# Fitting a minibinder to an OmpR/PhoB-type domain

The binder covers a surface made of helices, flanking loops and a little strand, where nonpolar side chains lie among charged ones. That surface belongs to an OmpR/PhoB-type domain-containing protein from unclassified Candidatus Peregrinibacteria. None of these binders has been made or assayed; all structures and binding effects are computed.

The target sequence, possibly one domain of the protein: MDILDFKSFTLDLVSRKLFVSGKYIYLRNKEFSLLEYFIKNIGKVLSRTRILEEVWDRNILCPTNTVDVHVSSLRKKIKSCKNVDFIRTVPCVGYVFEKNY

The starting binder, a helical chain of 92 residues: MSELEEIKELFKEYGLEDMLEAFREAEKEERFDDENFYKFNLLAFAAYGMAEKGFSEKEVLEKLSKYLEDLDDYNRAIFGRFVKEVKEDVNQ

Computed backbone of the complex, before any changes:
Amino acid sequence: MDILDFKSFTLDLVSRKLFVSGKYIYLRNKEFSLLEYFIKNIGKVLSRTRILEEVWDRNILCPTNTVDVHVSSLRKKIKSCKNVDFIRTVPCVGYVFEKNY
Amino acid sequence: MSELEEIKELFKEYGLEDMLEAFREAEKEERFDDENFYKFNLLAFAAYGMAEKGFSEKEVLEKLSKYLEDLDDYNRAIFGRFVKEVKEDVNQ
Repeated sequence: MDILDFKSFTLDLVSRKLFVSGKYIYLRNKEFSLLEYFIKNIGKVLSRTRILEEVWDRNILCPTNTVDVHVSSLRKKIKSCKNVDFIRTVPCVGYVFEKNY
Repeated sequence: MSELEEIKELFKEYGLEDMLEAFREAEKEERFDDENFYKFNLLAFAAYGMAEKGFSEKEVLEKLSKYLEDLDDYNRAIFGRFVKEVKEDVNQ
């Protein structure tokens, strides 16, 4: 699968580029991987540990606040393109990428 | 001024206000109950912001070194690994 579409988001999985309403948005490598993982798991509550394992390749010595700093960076880029925050924090658990209601 | 307040002032000094706000959002959504855990997370957000501004791994650790002195050896090693991995991540 070479393309993921969600709302106005288009992820080109080959080039690892994000387009929002056709406009290119620069993401660092881990930001892209994180967004890809979220979009592939829309509506599922993902624990910080599970996100760390899947995006950072099971490096259990990396602290889970690695996830938090990268989510914060990704949130900022999404908010600058849209007026909606699609990533919701589930306290003491992790994150969920929202079905927009 | 407390040590935590000193660390928060570093965010202004290095132009990391966005990362301080990100930390405050994380704090609001999570309880950082333990003081050492709170400090570790605050330093983590500072380190990430410094890495994004182009500070080297060595520079980040040097700027934050006095705040790491009271961490035990385990947490100090974990923080060093965090800085290395974050610096690699922001360069990609």

Each step makes one or more replacements in the incumbent, the best binder so far, and is compared with it. Replacements carry forward only when the incumbent changes.

## The target loop around Leu61

What happens when glutamate 25 to lysine is paired with arginine 81 to asparagine?

Prediction: The pair is predicted to bind worse. Binder Glu25 grazes target Lys79, and binder Arg81 rests on target Leu61. The variant has no reliable pose, and neither replacement can be blamed alone.

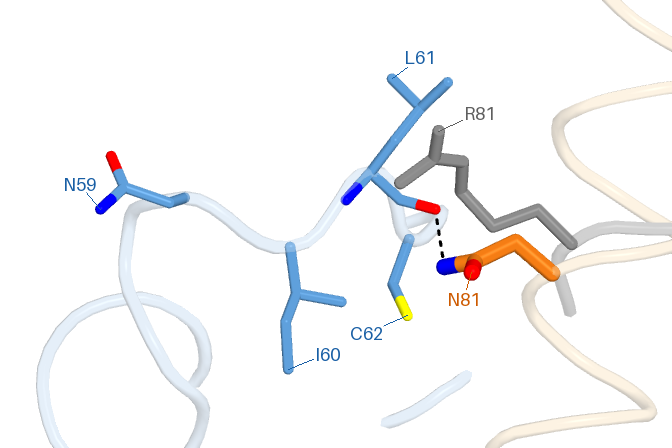
Arginine 81 to asparagine near target Leu61 and Cys62, with the old side chain gray, the new one orange and target residues blue. Throughout, dashed lines are the polar contacts of just the one model drawn; the discussion ignores those that don't recur across predictions.

What does isoleucine 78 to asparagine do?

Prediction: Worse binding is expected. Isoleucine lies against the ring of target Pro63, which a short polar amide probably covers poorly, though the variant cannot be placed with confidence.

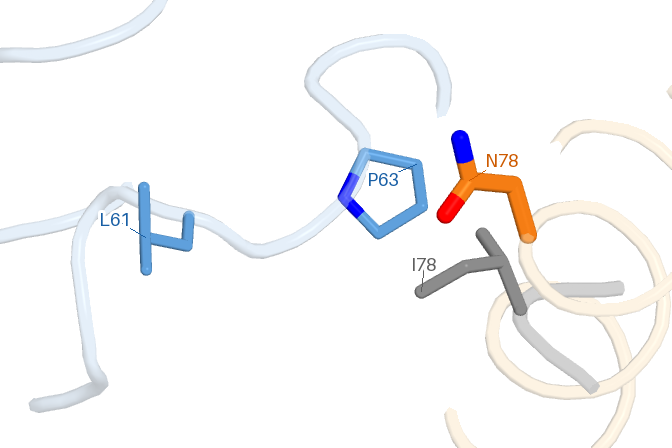
Isoleucine 78 to asparagine beside target Leu61 and Pro63.

## Along the binder's second helix

How does glutamate 30 to phenylalanine fare?

Prediction: It is predicted to bind worse. The glutamate forms a salt bridge with target Arg48 and a hydrogen bond to the backbone of target Cys92. A rigid, nonpolar ring may fit this polar spot badly, but its position is uncertain.

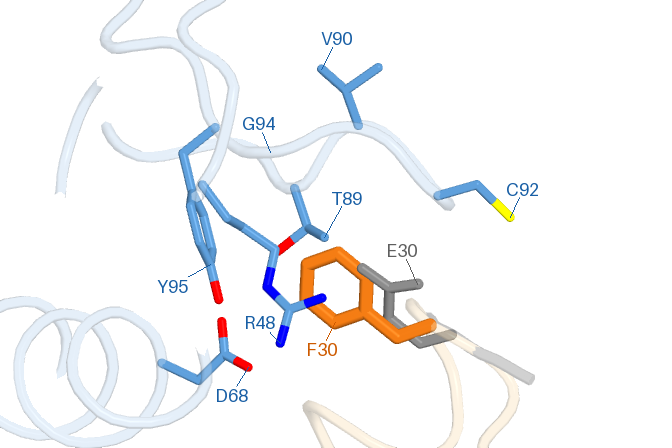
Glutamate 30 to phenylalanine near target Arg48, Cys92 and Tyr95.

What follows from alanine 22 to asparagine?

Prediction: Modelled binding stays about level. Alanine just reaches target Ser72, and asparagine only brushes that residue and target Lys76. Elsewhere, hydrogen bonds are both gained and lost.

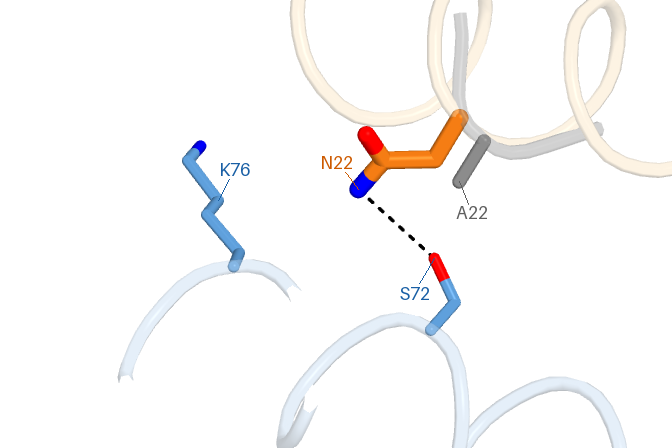
Alanine 22 to asparagine beside target Ser72 and Lys76.

What is the effect of glutamate 29 to lysine?

Prediction: The variant is predicted to bind worse. Glutamate pairs with target Arg75 and both packs against and hydrogen-bonds to target Thr89. No dependable pose emerges, but a positive charge would plausibly repel the arginine.

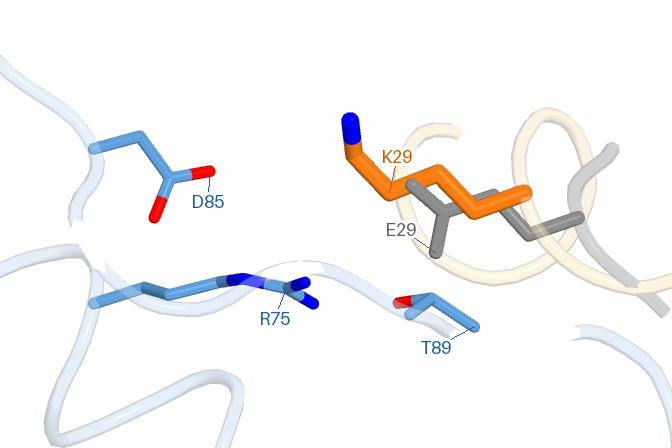
Glutamate 29 to lysine among target Arg75, Asp85 and Thr89.

How do glutamate 30 to glutamine and arginine 81 to phenylalanine act together?

Prediction: Little change in binding is expected, and the incumbent stays. Binder Gln30 trades the salt bridge with target Arg48 for a hydrogen bond and packing, and loses the bond to target Cys92. Binder Phe81 extends the contact with target Leu61 to its neighbors Ile60 and Cys62. A loss and a gain could be cancelling.

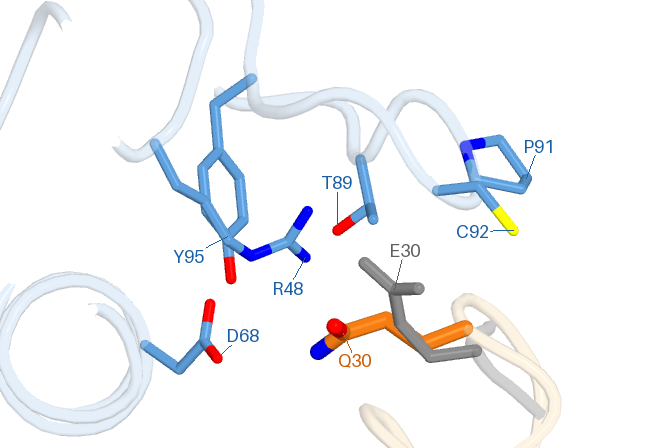
Glutamate 30 to glutamine near target Arg48 and Cys92.

What about glutamate 29 to glutamine?

Prediction: This binder is predicted to bind worse, and its pose is unresolved. Glutamine keeps the size and can still hydrogen-bond, but cannot form a salt bridge with target Arg75, suggesting that the negative charge matters.

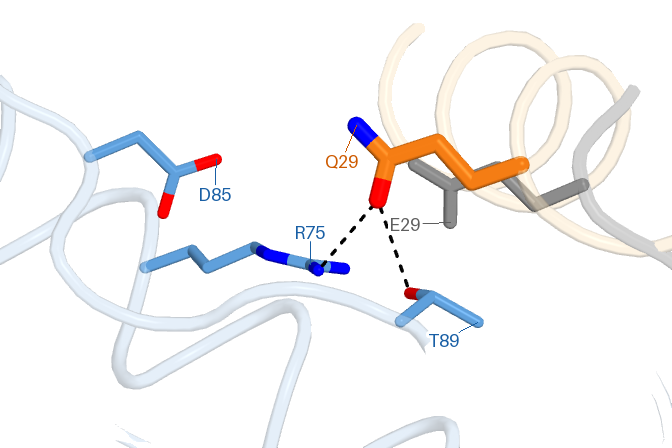
Glutamate 29 to glutamine beside target Arg75 and Thr89.

## The binder's fifth and second helices

Where does arginine 81 to lysine lead?

Prediction: Computed binding is worse, with no trustworthy placement. The charge is preserved, so arginine's broad, flat end may be what suits target Leu61. That would fit the tolerance of phenylalanine, although it came with another replacement.

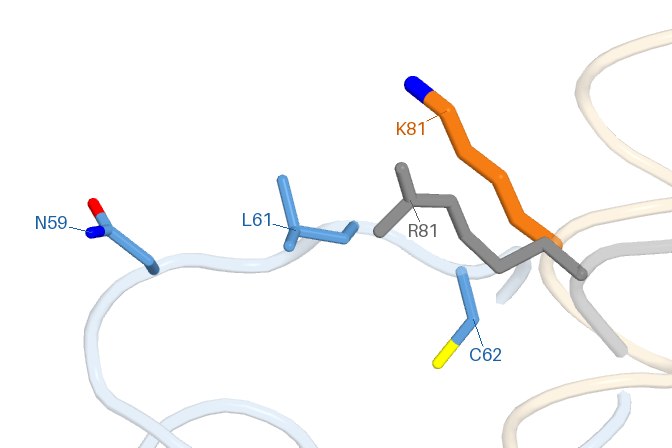
Arginine 81 to lysine near target Leu61 and Cys62.

What does aspartate 89 to threonine bring?

Prediction: It is predicted to bind worse. Aspartate packs against target Lys30 and His70 and hydrogen-bonds to target Trp56 and His70. Neutral, branched threonine probably cannot match this arrangement, though no firm pose confirms it.

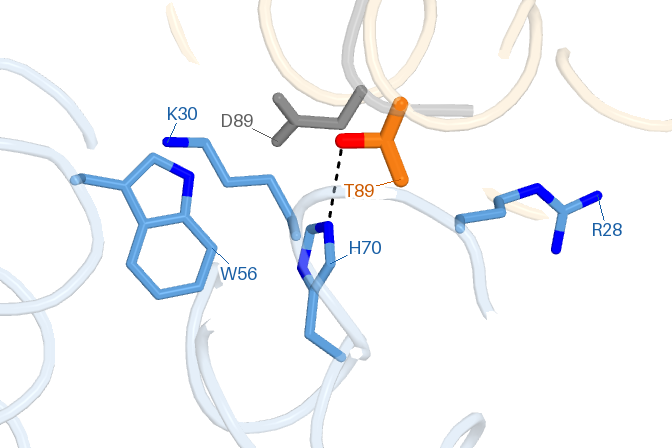
Aspartate 89 to threonine among target Lys30, Trp56 and His70.

What comes of alanine 22 to leucine with lysine 28 to arginine?

Prediction: The combination is predicted to bind better and becomes the incumbent. Leucine packs against target Ser72 and Lys76, bridging a gap that alanine and asparagine hardly span. Binder position 28 has no steady target contact before or after, so leucine is the likelier cause, but it is not tested alone. Meanwhile, binder Asp89 exchanges its bonds to target Trp56 and His70 for one to the backbone of target Lys30.

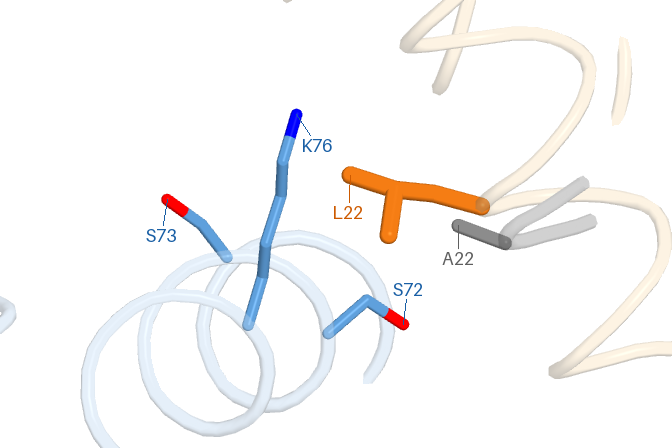
Alanine 22 to leucine beside target Ser72, Ser73 and Lys76.

How does glutamate 29 to histidine compare?

Prediction: Far worse binding is expected, without a credible pose. Like lysine and glutamine, histidine removes the negative charge facing target Arg75, the probable common cause.

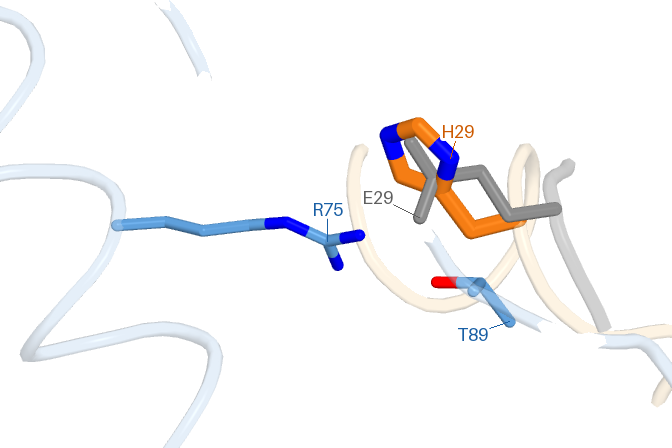
Glutamate 29 to histidine beside target Arg75 and Thr89.

What results from phenylalanine 82 to tyrosine?

Prediction: Tyrosine is predicted to bind worse. Phenylalanine nestles against target Pro63, Thr66 and Val69. An added hydroxyl may crowd this space, although the variant's placement is unclear.

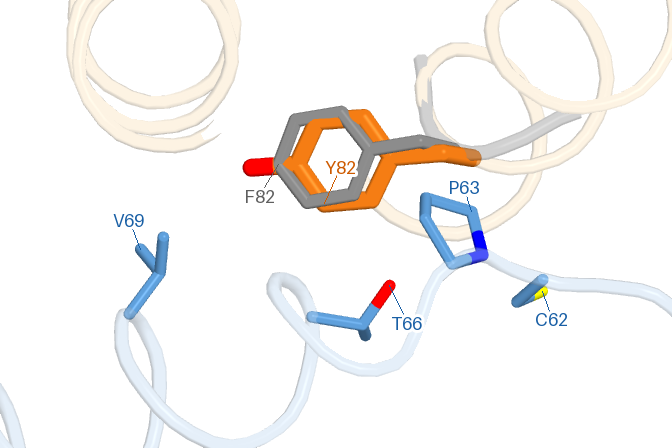
Phenylalanine 82 to tyrosine among target Pro63, Thr66 and Val69.

And phenylalanine 82 to histidine?

Prediction: Histidine is predicted to bind better, giving a new incumbent. It keeps the packing on target Pro63 and Thr66, eases off target Val69 and adds a hydrogen bond to Thr66. The smaller ring seems to put a polar atom where tyrosine cannot. Binder Asp89 also regains its bond to target His70.

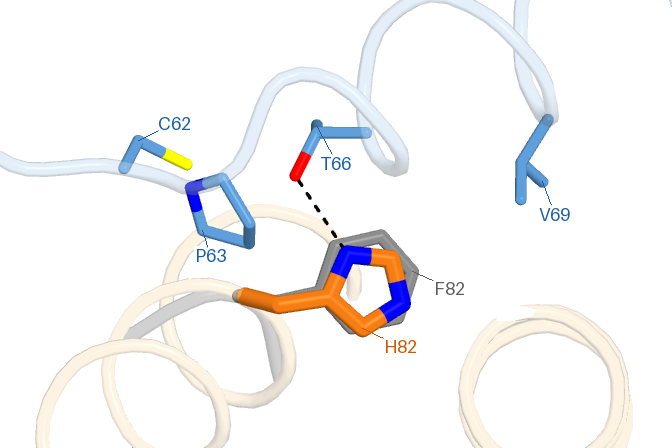
Phenylalanine 82 to histidine among target Pro63, Thr66 and Val69.

## Beside target Cys92 and Tyr95

What changes with alanine 26 to asparagine?

Prediction: Better binding is expected, and the replacement is kept. Alanine skims target Ser72, while asparagine also reaches target Asp68 and Tyr95, all lightly. These touches explain little, but later models show a hydrogen bond to Tyr95 that may contribute.

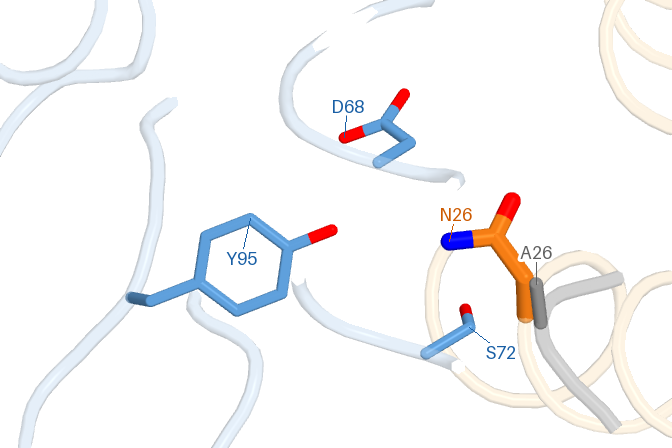
Alanine 26 to asparagine near target Asp68, Ser72 and Tyr95.

What happens with glutamate 30 to arginine?

Prediction: This design is predicted to bind better and takes over as incumbent. Glutamate's bonds to target Arg48 and Cys92 disappear, but so does its closeness to the like-charged target Asp68. Arginine only grazes target Pro91 and Cys92, and binder Ala44 now packs on target Asn65. Relief of repulsion may help, but cannot be the whole story, since phenylalanine and glutamine also remove the charge without a gain in an earlier incumbent.

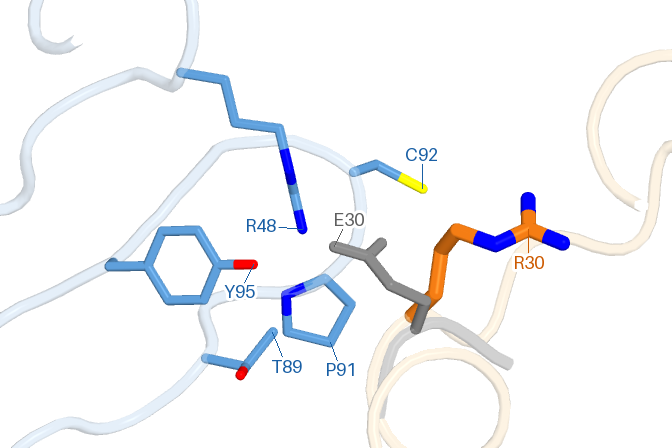
Glutamate 30 to arginine near target Arg48, Pro91 and Cys92.

## The binder's fifth and third helices

How does glutamate 85 to lysine turn out?

Prediction: It is predicted to bind far worse. Glutamate lies against target Ile60 and Cys62; lysine leaves Ile60 and forms a salt bridge with target Asp57. The pose shifts, breaking binder Asp18's salt bridge with target Lys76 and binder Asn26's bond to target Tyr95. The new pairing apparently costs more elsewhere than it brings.

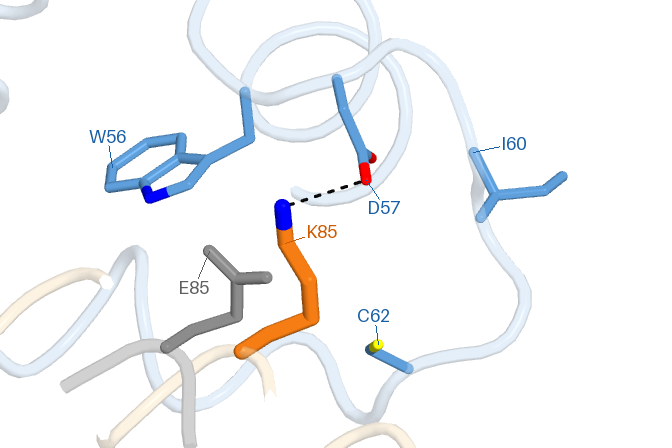
Glutamate 85 to lysine near target Asp57, Ile60 and Cys62.

What does glutamate 52 to alanine do?

Prediction: Modelled binding is far worse. Glutamate packs against target Arg28 and forms a salt bridge with it, whereas alanine scarcely reaches it. Losing this pairing probably explains the drop, with some contacts of binder Ala44 and Asp89 also going.

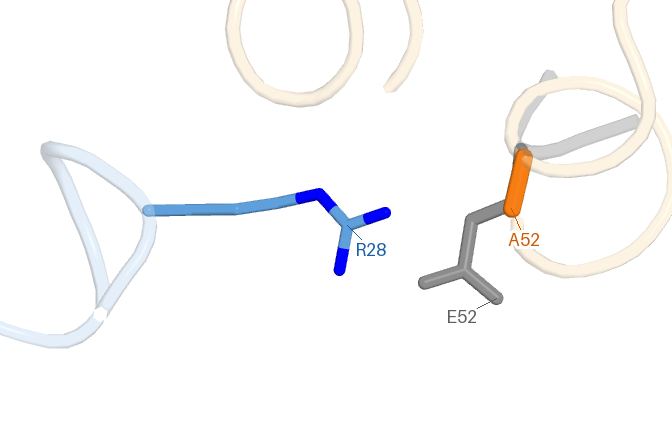
Glutamate 52 to alanine beside target Arg28.

What is the outcome of isoleucine 78 to lysine?

Prediction: Binding is predicted to be much the same, so isoleucine stays. Both side chains pack on target Leu61 and Pro63. Lysine's long hydrocarbon stem probably supplies the nonpolar surface that asparagine lacks.

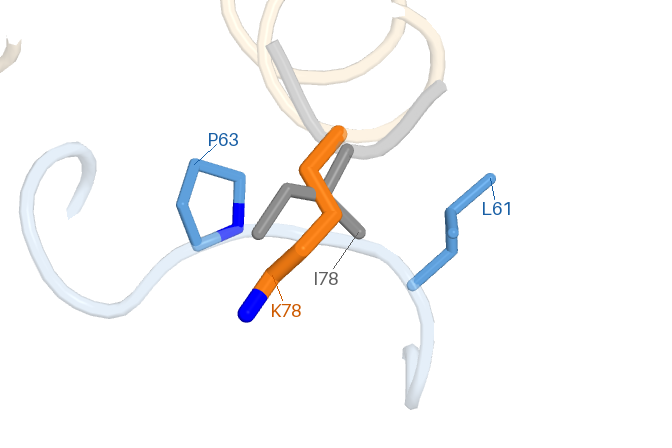
Isoleucine 78 to lysine beside target Leu61 and Pro63.

What follows from tyrosine 74 to histidine?

Prediction: No real difference in binding is expected, and the incumbent stands. Tyrosine brushes target Leu61 and histidine makes no lasting contact, so this position seems peripheral.

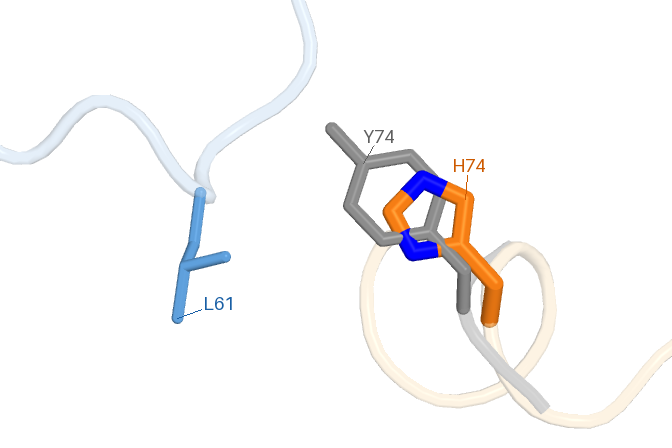
Tyrosine 74 to histidine near target Leu61.

## The whole interface

The best design carries alanine 22 to leucine, alanine 26 to asparagine, lysine 28 to arginine, glutamate 30 to arginine and phenylalanine 82 to histidine. It is predicted to bind far better than the starting binder, with a confidently modelled interface.

Its sequence: MSELEEIKELFKEYGLEDMLELFRENERERRFDDENFYKFNLLAFAAYGMAEKGFSEKEVLEKLSKYLEDLDDYNRAIFGRHVKEVKEDVNQ

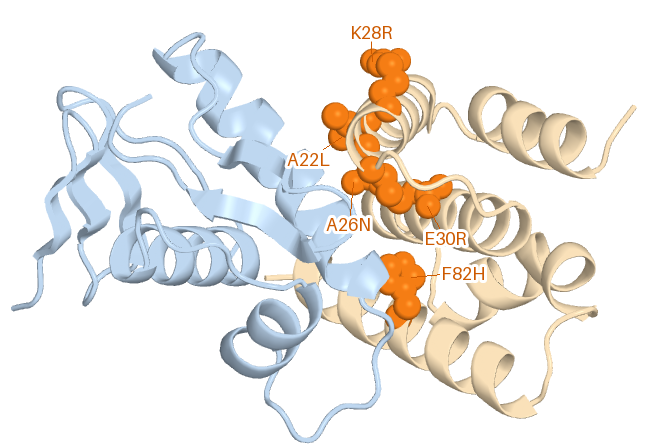
The final complex, with the target pale blue, the binder pale orange and side chains that differ from the start as orange spheres.

The predictions favor acidic binder residues opposite the target's arginines: Glu29 at Arg75 and Glu52 at Arg28. They also favor keeping binder Asp89 by target Trp56 and His70, and binder Glu85 against target Ile60 and Cys62. Binder Phe45 and Tyr48 cover target Val69, and binder Asp18 pairs with target Lys76, but no step varies them.

Along the target loop from Ile60 to Pro63, the models prefer a hydrocarbon surface at binder position 78, a broad side chain at 81 and a compact, hydrogen-bonding ring at 82. On the second helix they favor asparagine at 26, arginine at 30 and, as part of a pair, leucine at 22.

The predictions argue against removing the negative charge at binder positions 29, 52 or 89, reversing it at 85, or placing phenylalanine at 30, asparagine at 78, lysine at 81 or tyrosine at 82. A salt bridge is best judged by what happens across the whole interface.